The target is an HTH arsR-type domain-containing protein from Companilactobacillus.

Target sequence: MTIEQTVKVHRALGDITRFKIVLHLQNGRSLCPSDLSHELNEIPASTLSHHLKVLIDCGLLIREKSGTYIDYSLNFKIAEKFLTKIEIGD

Starting nanobody, numbered sequentially along its chain: QVQLQESGGGLVQAGGSLRLSCAASGTDFSNNIMGWYRQAPGKQREWVAGIDIYDGTAYADFVKGRFTISRDNAKNTVFLQMNSLKPEDTAVYYCNRNRGRSRPSYDPWGKGTQVTVSS

Every structure and binding outcome described here is computed rather than measured.

The first candidate changes isoleucine 53 to proline and alanine 58 to asparagine in the binder's CDR2. Ile53 rests against the target's Ile62, and Ala58 against its Phe76. This candidate is predicted to bind much more weakly than the starting design, which remains the reference. Asn58 still meets Phe76, but Pro53 has no steady partner, and the binder's Ile33 and Tyr37 lose contacts too. Proline may distort the loop, although either mutation could be responsible.

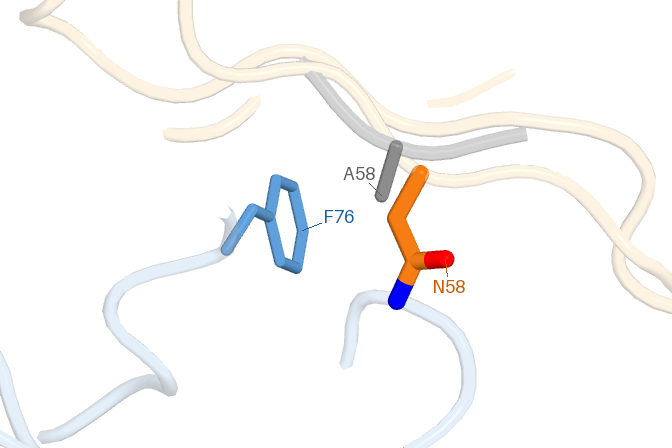
Alanine 58 to asparagine beside target Phe76, with the old side chain gray, the new one orange and the target blue. These views use one predicted model apiece and draw its polar contacts as dashes; the text follows the consensus of the predictions, so the two can differ.

Next come isoleucine 33 to threonine in CDR1 and glycine 100 to serine in CDR3. Ile33 touches target Gly28, Glu64, Ser73 and Phe76, and its backbone hydrogen-bonds to Glu64; Gly100 pairs with the backbone of target Ser30. The mutations are expected to help, and both enter the reference. The backbone bonds survive, while Thr33 adds hydrogen bonds to Glu64 and Ser73, and Ser100 to target Asp35 and the Cys32 backbone. Small hydroxyl-bearing side chains seem to suit these polar surroundings.

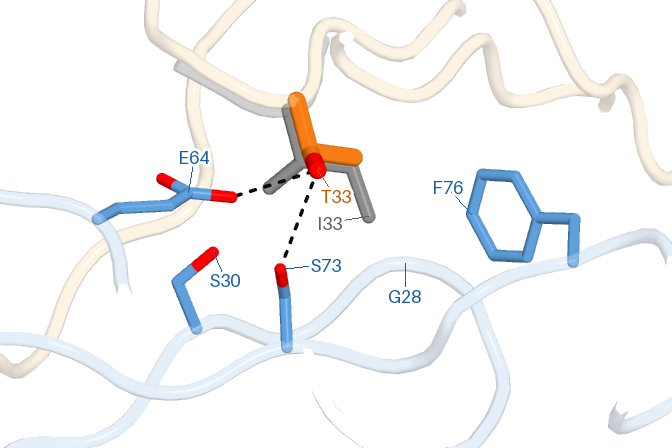
Isoleucine 33 to threonine among target Gly28, Glu64, Ser73 and Phe76.

The third candidate combines threonine 57 to tryptophan in CDR2 with arginine 103 to histidine in CDR3. Thr57 only grazes target Phe76 and Glu80, whereas Arg103 lies against target Tyr69, bonds to the Ile70 backbone and forms a salt bridge with Asp71. The pair is expected to hurt and is dropped. Trp57 gains no real contact. His103 reaches Asp71 with a hydrogen bond in place of the salt bridge, and the binder's Ser100 loses its bonds to the target backbone. A shorter, mostly neutral histidine may be a poorer partner for the aspartate.

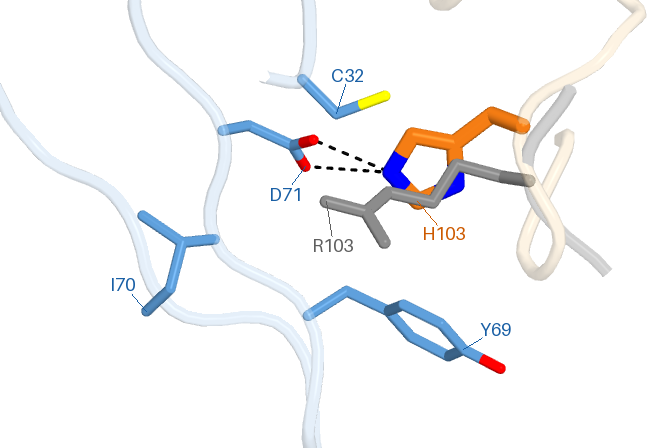
Arginine 103 to histidine near target Cys32, Tyr69, Ile70 and Asp71.

Asparagine 32 to tyrosine in CDR1 is then tried with asparagine 98 to leucine in CDR3. Asn32 hydrogen-bonds to target Glu64, and Asn98 pairs backbone to backbone with target Ser30. Predicted to bind more tightly, this candidate becomes the reference. Tyr32 now leans on Glu64, Leu98 fits against target Gly28 and Ser30, and the binder's Arg97 bonds to target Ser66. The added packing may outweigh the polar contacts lost, including the salt bridge from binder Arg99 to target Asp71, but neither mutation can be credited alone.

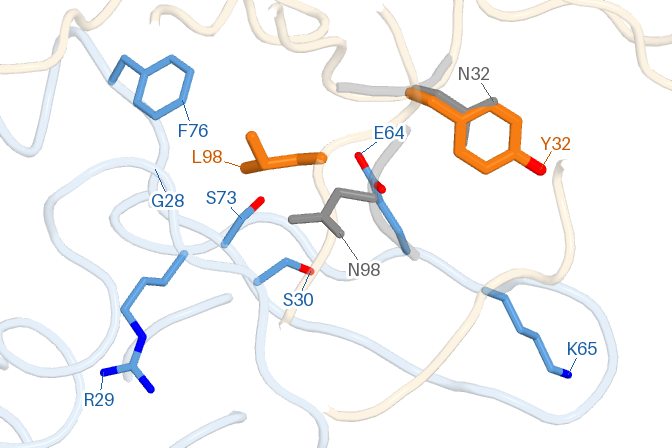
Asparagine 98 to leucine and asparagine 32 to tyrosine near target Gly28, Ser30 and Glu64, with the old binder laid onto the new pose.

In CDR2, the fifth candidate changes glycine 50 to asparagine and tyrosine 54 to phenylalanine. Gly50 sits at the edge of target Phe76, and Tyr54 contacts target Ile62. The result is predicted to bind much more weakly, so the reference stands. The binder cannot be placed reliably on the target, leaving no contacts to explain the loss.

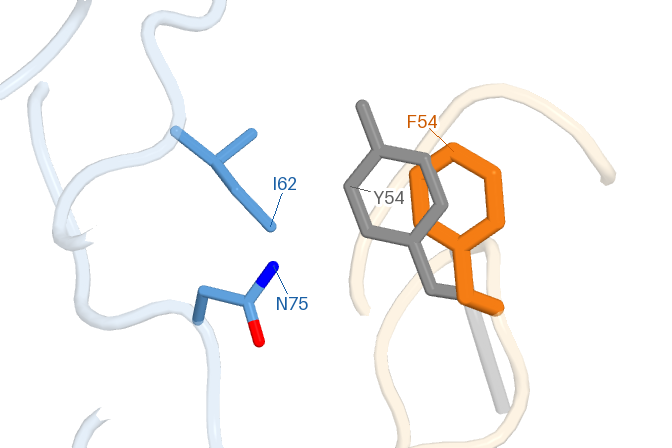
Tyrosine 54 to phenylalanine near target Ile62 and Asn75, overlaid on the reference pose.

Glycine 50 to leucine follows, together with arginine 103 to isoleucine. Gly50 hardly reaches target Phe76, and in this reference Arg103 lies against target Cys32 and Tyr69. These mutations are expected to hurt greatly, and neither is kept. No dependable arrangement of the complex emerges. Position 50 may lack room for a side chain, or removing a positive charge near target Asp71 may be costly.

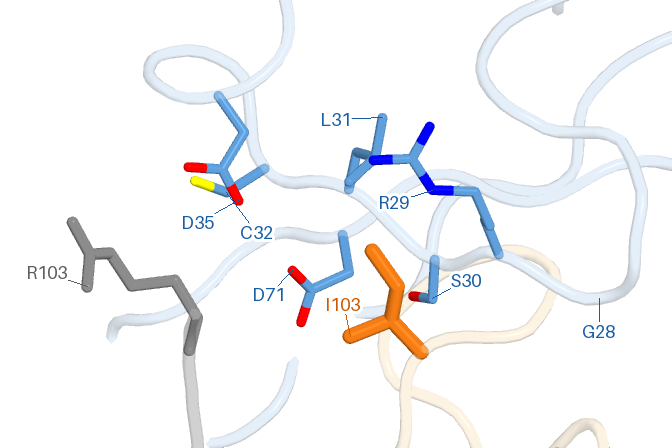
Arginine 103 to isoleucine on the reference pose, with target Cys32, Asp35 and Asp71.

The seventh candidate carries tyrosine 32 to histidine and, in CDR2, aspartate 52 to tyrosine. Tyr32 rests on target Glu64, while Asp52 touches target Ile62 and Phe76 and hydrogen-bonds to the Phe76 backbone. It is predicted to bind far more weakly and is set aside. Its position on the target is uncertain, but a bulky ring would plausibly struggle to reproduce the aspartate's close bond.

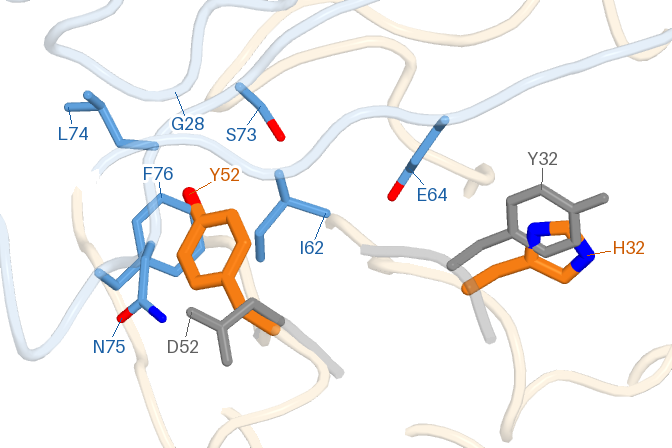
Aspartate 52 to tyrosine and tyrosine 32 to histidine on the reference pose, near target Ile62, Glu64 and Phe76.

Another candidate pairs glycine 56 to serine in CDR2 with serine 100 to isoleucine. Gly56 brushes target Phe76 and Lys77, and Ser100 now only skims target Ser30, Leu31 and Asp35. The pair is expected to hurt considerably, leaving the reference unchanged. Yet Ser56 meets Lys77, Ile100 settles against Ser30 and Leu31, and binder Tyr106 reaches target Ser66. These added contacts do not explain the outcome.

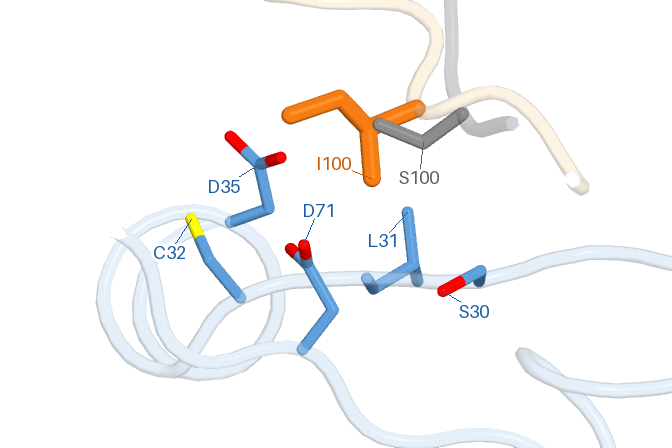
Serine 100 to isoleucine beside target Ser30, Leu31 and Asp35.

Aspartate 52 to glycine and leucine 98 to serine make up the ninth candidate. Asp52 engages target Ile62 and Phe76, and Leu98 covers target Gly28 and Ser30. This binder is predicted to bind much more weakly and is not retained. It has no trustworthy placement, perhaps because trimming both side chains removes support from CDR2 and CDR3 at once.

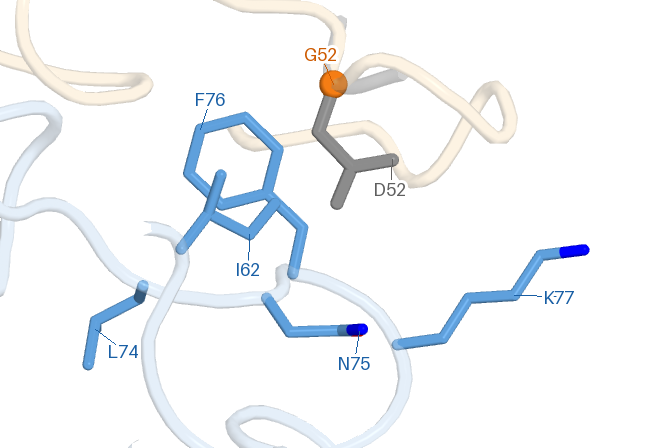
Aspartate 52 to glycine on the reference pose, near target Ile62, Asn75 and Phe76.

Aspartate 52 to glutamine is then made alone, again replacing the residue that touches target Ile62 and bonds to the Phe76 backbone. The mutation is expected to hurt severely, so Asp52 stays. Gln52 keeps those contacts and adds target Asn75 and a bond to the Leu74 backbone. However, binder Tyr32 loses its packing against target Glu64, as does binder Ile53 against Ile62. The site seems to need aspartate's particular length or charge, and a longer, neutral side chain may displace its neighbors.

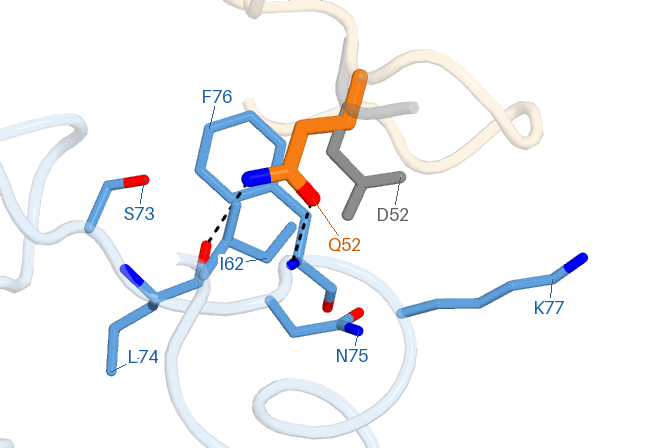
Aspartate 52 to glutamine among target Ile62, Leu74, Asn75 and Phe76.

The eleventh candidate joins aspartate 52 to phenylalanine with serine 100 to leucine. Asp52 sits against target Ile62 and Phe76, while Ser100 lightly touches target Ser30, Leu31 and Asp35. Predicted to bind far more weakly, it is discarded. The modelled complex is too uncertain to give contacts, though a phenylalanine side chain cannot supply the aspartate's hydrogen bond, which may contribute.

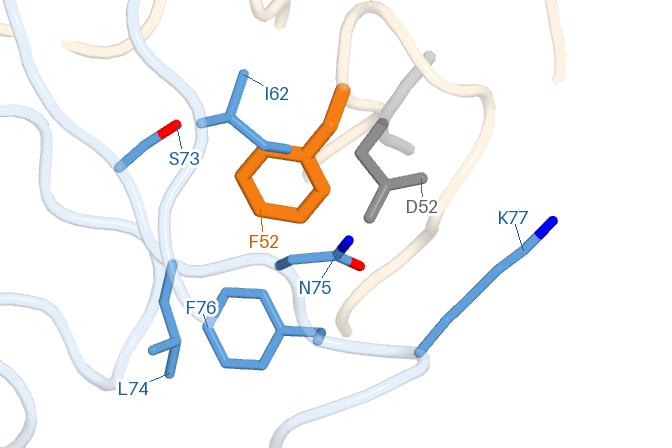
Aspartate 52 to phenylalanine with target Ile62, Phe76 and Lys77.

Tyrosine 32 to leucine is next combined with glycine 56 to proline. Tyr32 lies against target Glu64, and Gly56 is just within reach of target Phe76 and Lys77. Together they are expected to hurt greatly, and the reference holds. No reliable binding geometry is found. Proline may forbid a backbone turn that glycine allows, but its effect is not isolated.

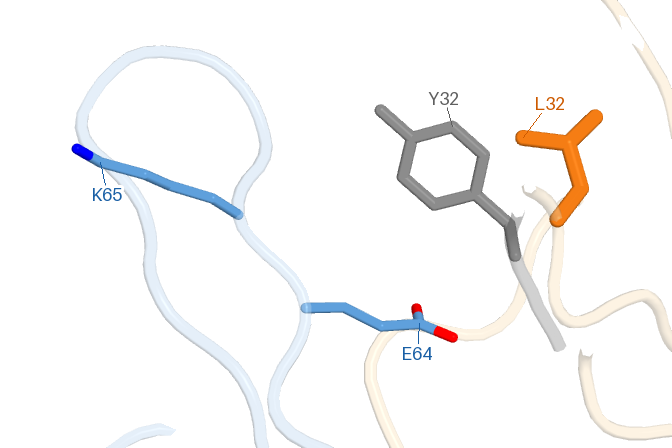
Tyrosine 32 to leucine beside target Glu64 and Lys65, overlaid on the reference pose.

The thirteenth candidate changes tyrosine 32 to threonine and glycine 50 to proline. Tyr32 contacts target Glu64, whereas Gly50 scarcely meets target Phe76. It is predicted to bind much more weakly and is not carried forward. Thr32 hardly reaches Glu64. Pro50 presses against target Gly28 and Phe76, while binder Trp47 loses Gly28 and binder Thr33 loses Phe76. A side chain at position 50 may therefore crowd out existing contacts, which would also fit the asparagine and leucine results.

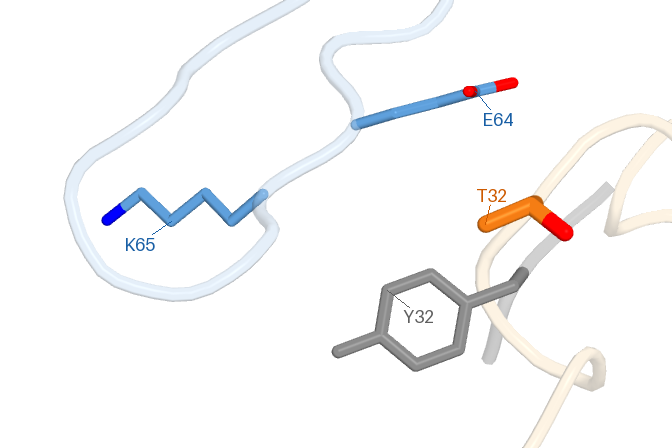
Tyrosine 32 to threonine beside target Glu64 and Lys65.

Serine 102 to proline, a single CDR3 mutation, replaces a residue that hydrogen-bonds to target Asp35. The change is expected to help and joins the reference. Pro102 has no steady target contact itself, but new hydrogen bonds link binder Tyr32 to the target's Lys65 backbone, and the backbones of binder Tyr54 and Leu98 to target Lys77 and Ser30, respectively. The benefit is probably indirect, with proline stiffening the loop in a shape that seats the binder well.

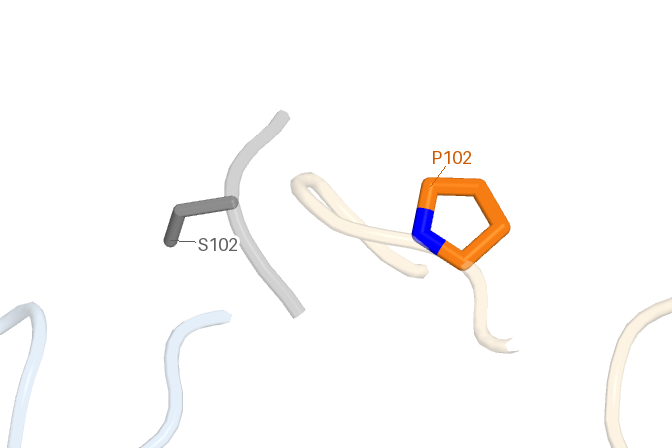
Serine 102 to proline, with the old binder laid onto the new pose and no target residue close enough to draw.

Back in CDR2, isoleucine 51 to lysine accompanies glycine 56 to proline. Both original residues graze target Phe76, and Gly56 also borders target Lys77. The candidate is predicted to bind far more weakly, and neither mutation is adopted. It cannot be positioned with confidence. Since these residues contribute little direct contact, a disturbed loop shape is a plausible cause.

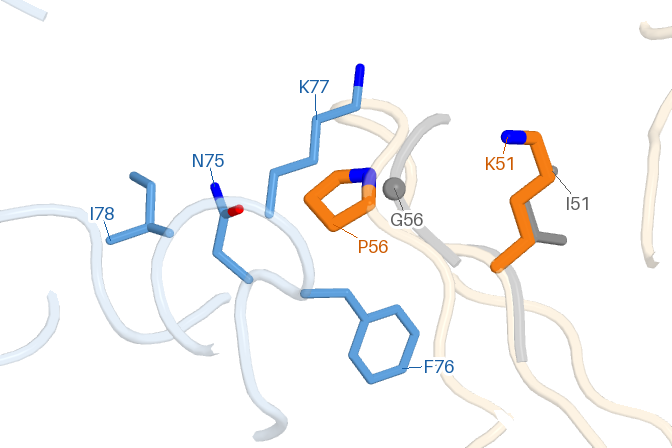
Glycine 56 to proline and isoleucine 51 to lysine on the reference pose, near target Phe76 and Lys77.

The sixteenth candidate changes tyrosine 54 to aspartate and threonine 57 to serine. Tyr54 rests on target Ile62 and bonds through its backbone to target Lys77, while Thr57 only brushes target Phe76. The pair is expected to hurt, so the reference is kept. Asp54 instead hydrogen-bonds to target Asn75 and lies against Lys77, and Ser57 remains peripheral. Both Asp54 and binder Asp52 are now out of contact with Ile62, suggesting that the new polar contacts do not repay the lost hydrophobic packing.

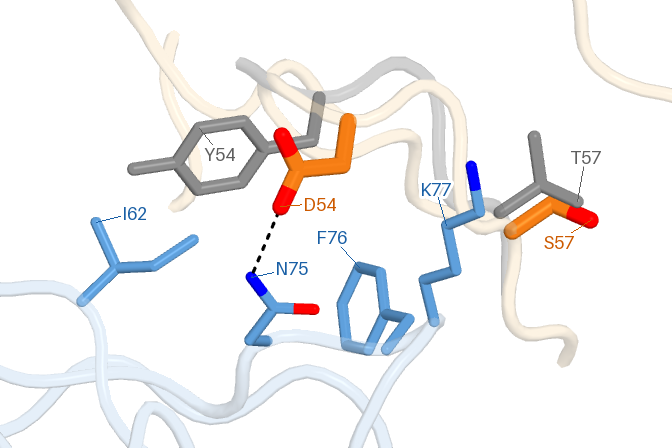
Tyrosine 54 to aspartate and threonine 57 to serine near target Ile62, Asn75, Phe76 and Lys77.

The best design overall is the fourteenth candidate, which carries Tyr32, Thr33, Leu98, Ser100 and Pro102. It is predicted to bind much more tightly than the starting nanobody, and its interface is modelled with confidence.

Final sequence: QVQLQESGGGLVQAGGSLRLSCAASGTDFSNYTMGWYRQAPGKQREWVAGIDIYDGTAYADFVKGRFTISRDNAKNTVFLQMNSLKPEDTAVYYCNRLRSRPRPSYDPWGKGTQVTVSS

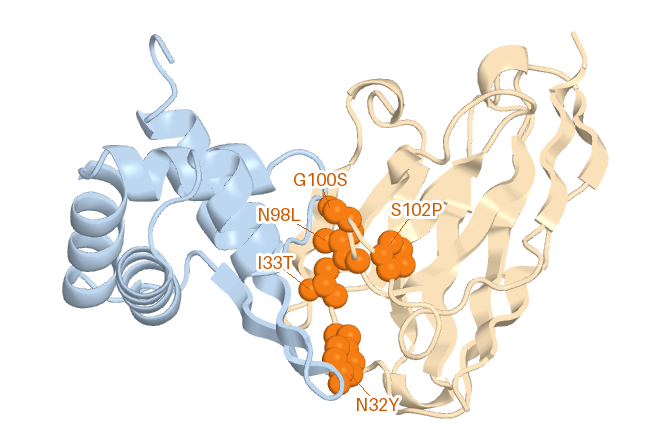
The whole final complex, with the target pale blue, the binder pale orange and the side chains that differ from the start as orange spheres.

The predictions favor a binder that covers the target's hydrophobic Ile62 and Phe76 while satisfying the polar groups nearby. In CDR2, Ile53 and Tyr54 cover Ile62, Ala58 meets Phe76, and a short, acidic Asp52 touches both and bonds to the target backbone. In CDR1, the favored combination is aromatic Tyr32 and small, polar Thr33, both engaging target Glu64.

Along the target loop from Asn27 to Ser30, the favored design uses framework Trp47 and hydrophobic Leu98 for packing, and a small Ser100 for hydrogen bonds. Positive side chains in CDR3 answer the target's acids: Arg99 pairs with Glu64 and Asp71, Arg101 with Asp35, and Arg103 with Asp71. Binder Arg97 and Tyr106 meet target Ser66, while Pro102 probably steadies the loop.

The predictions argue most directly against replacing binder Asp52. They also disfavor adding side chains at Gly50 or Gly56, placing bulky hydrophobic residues at position 100, and giving up Tyr32, Tyr54 or Arg103, although that evidence comes only from paired mutations. Here, preserving the fit of the loops appears to matter more than simply adding contacts.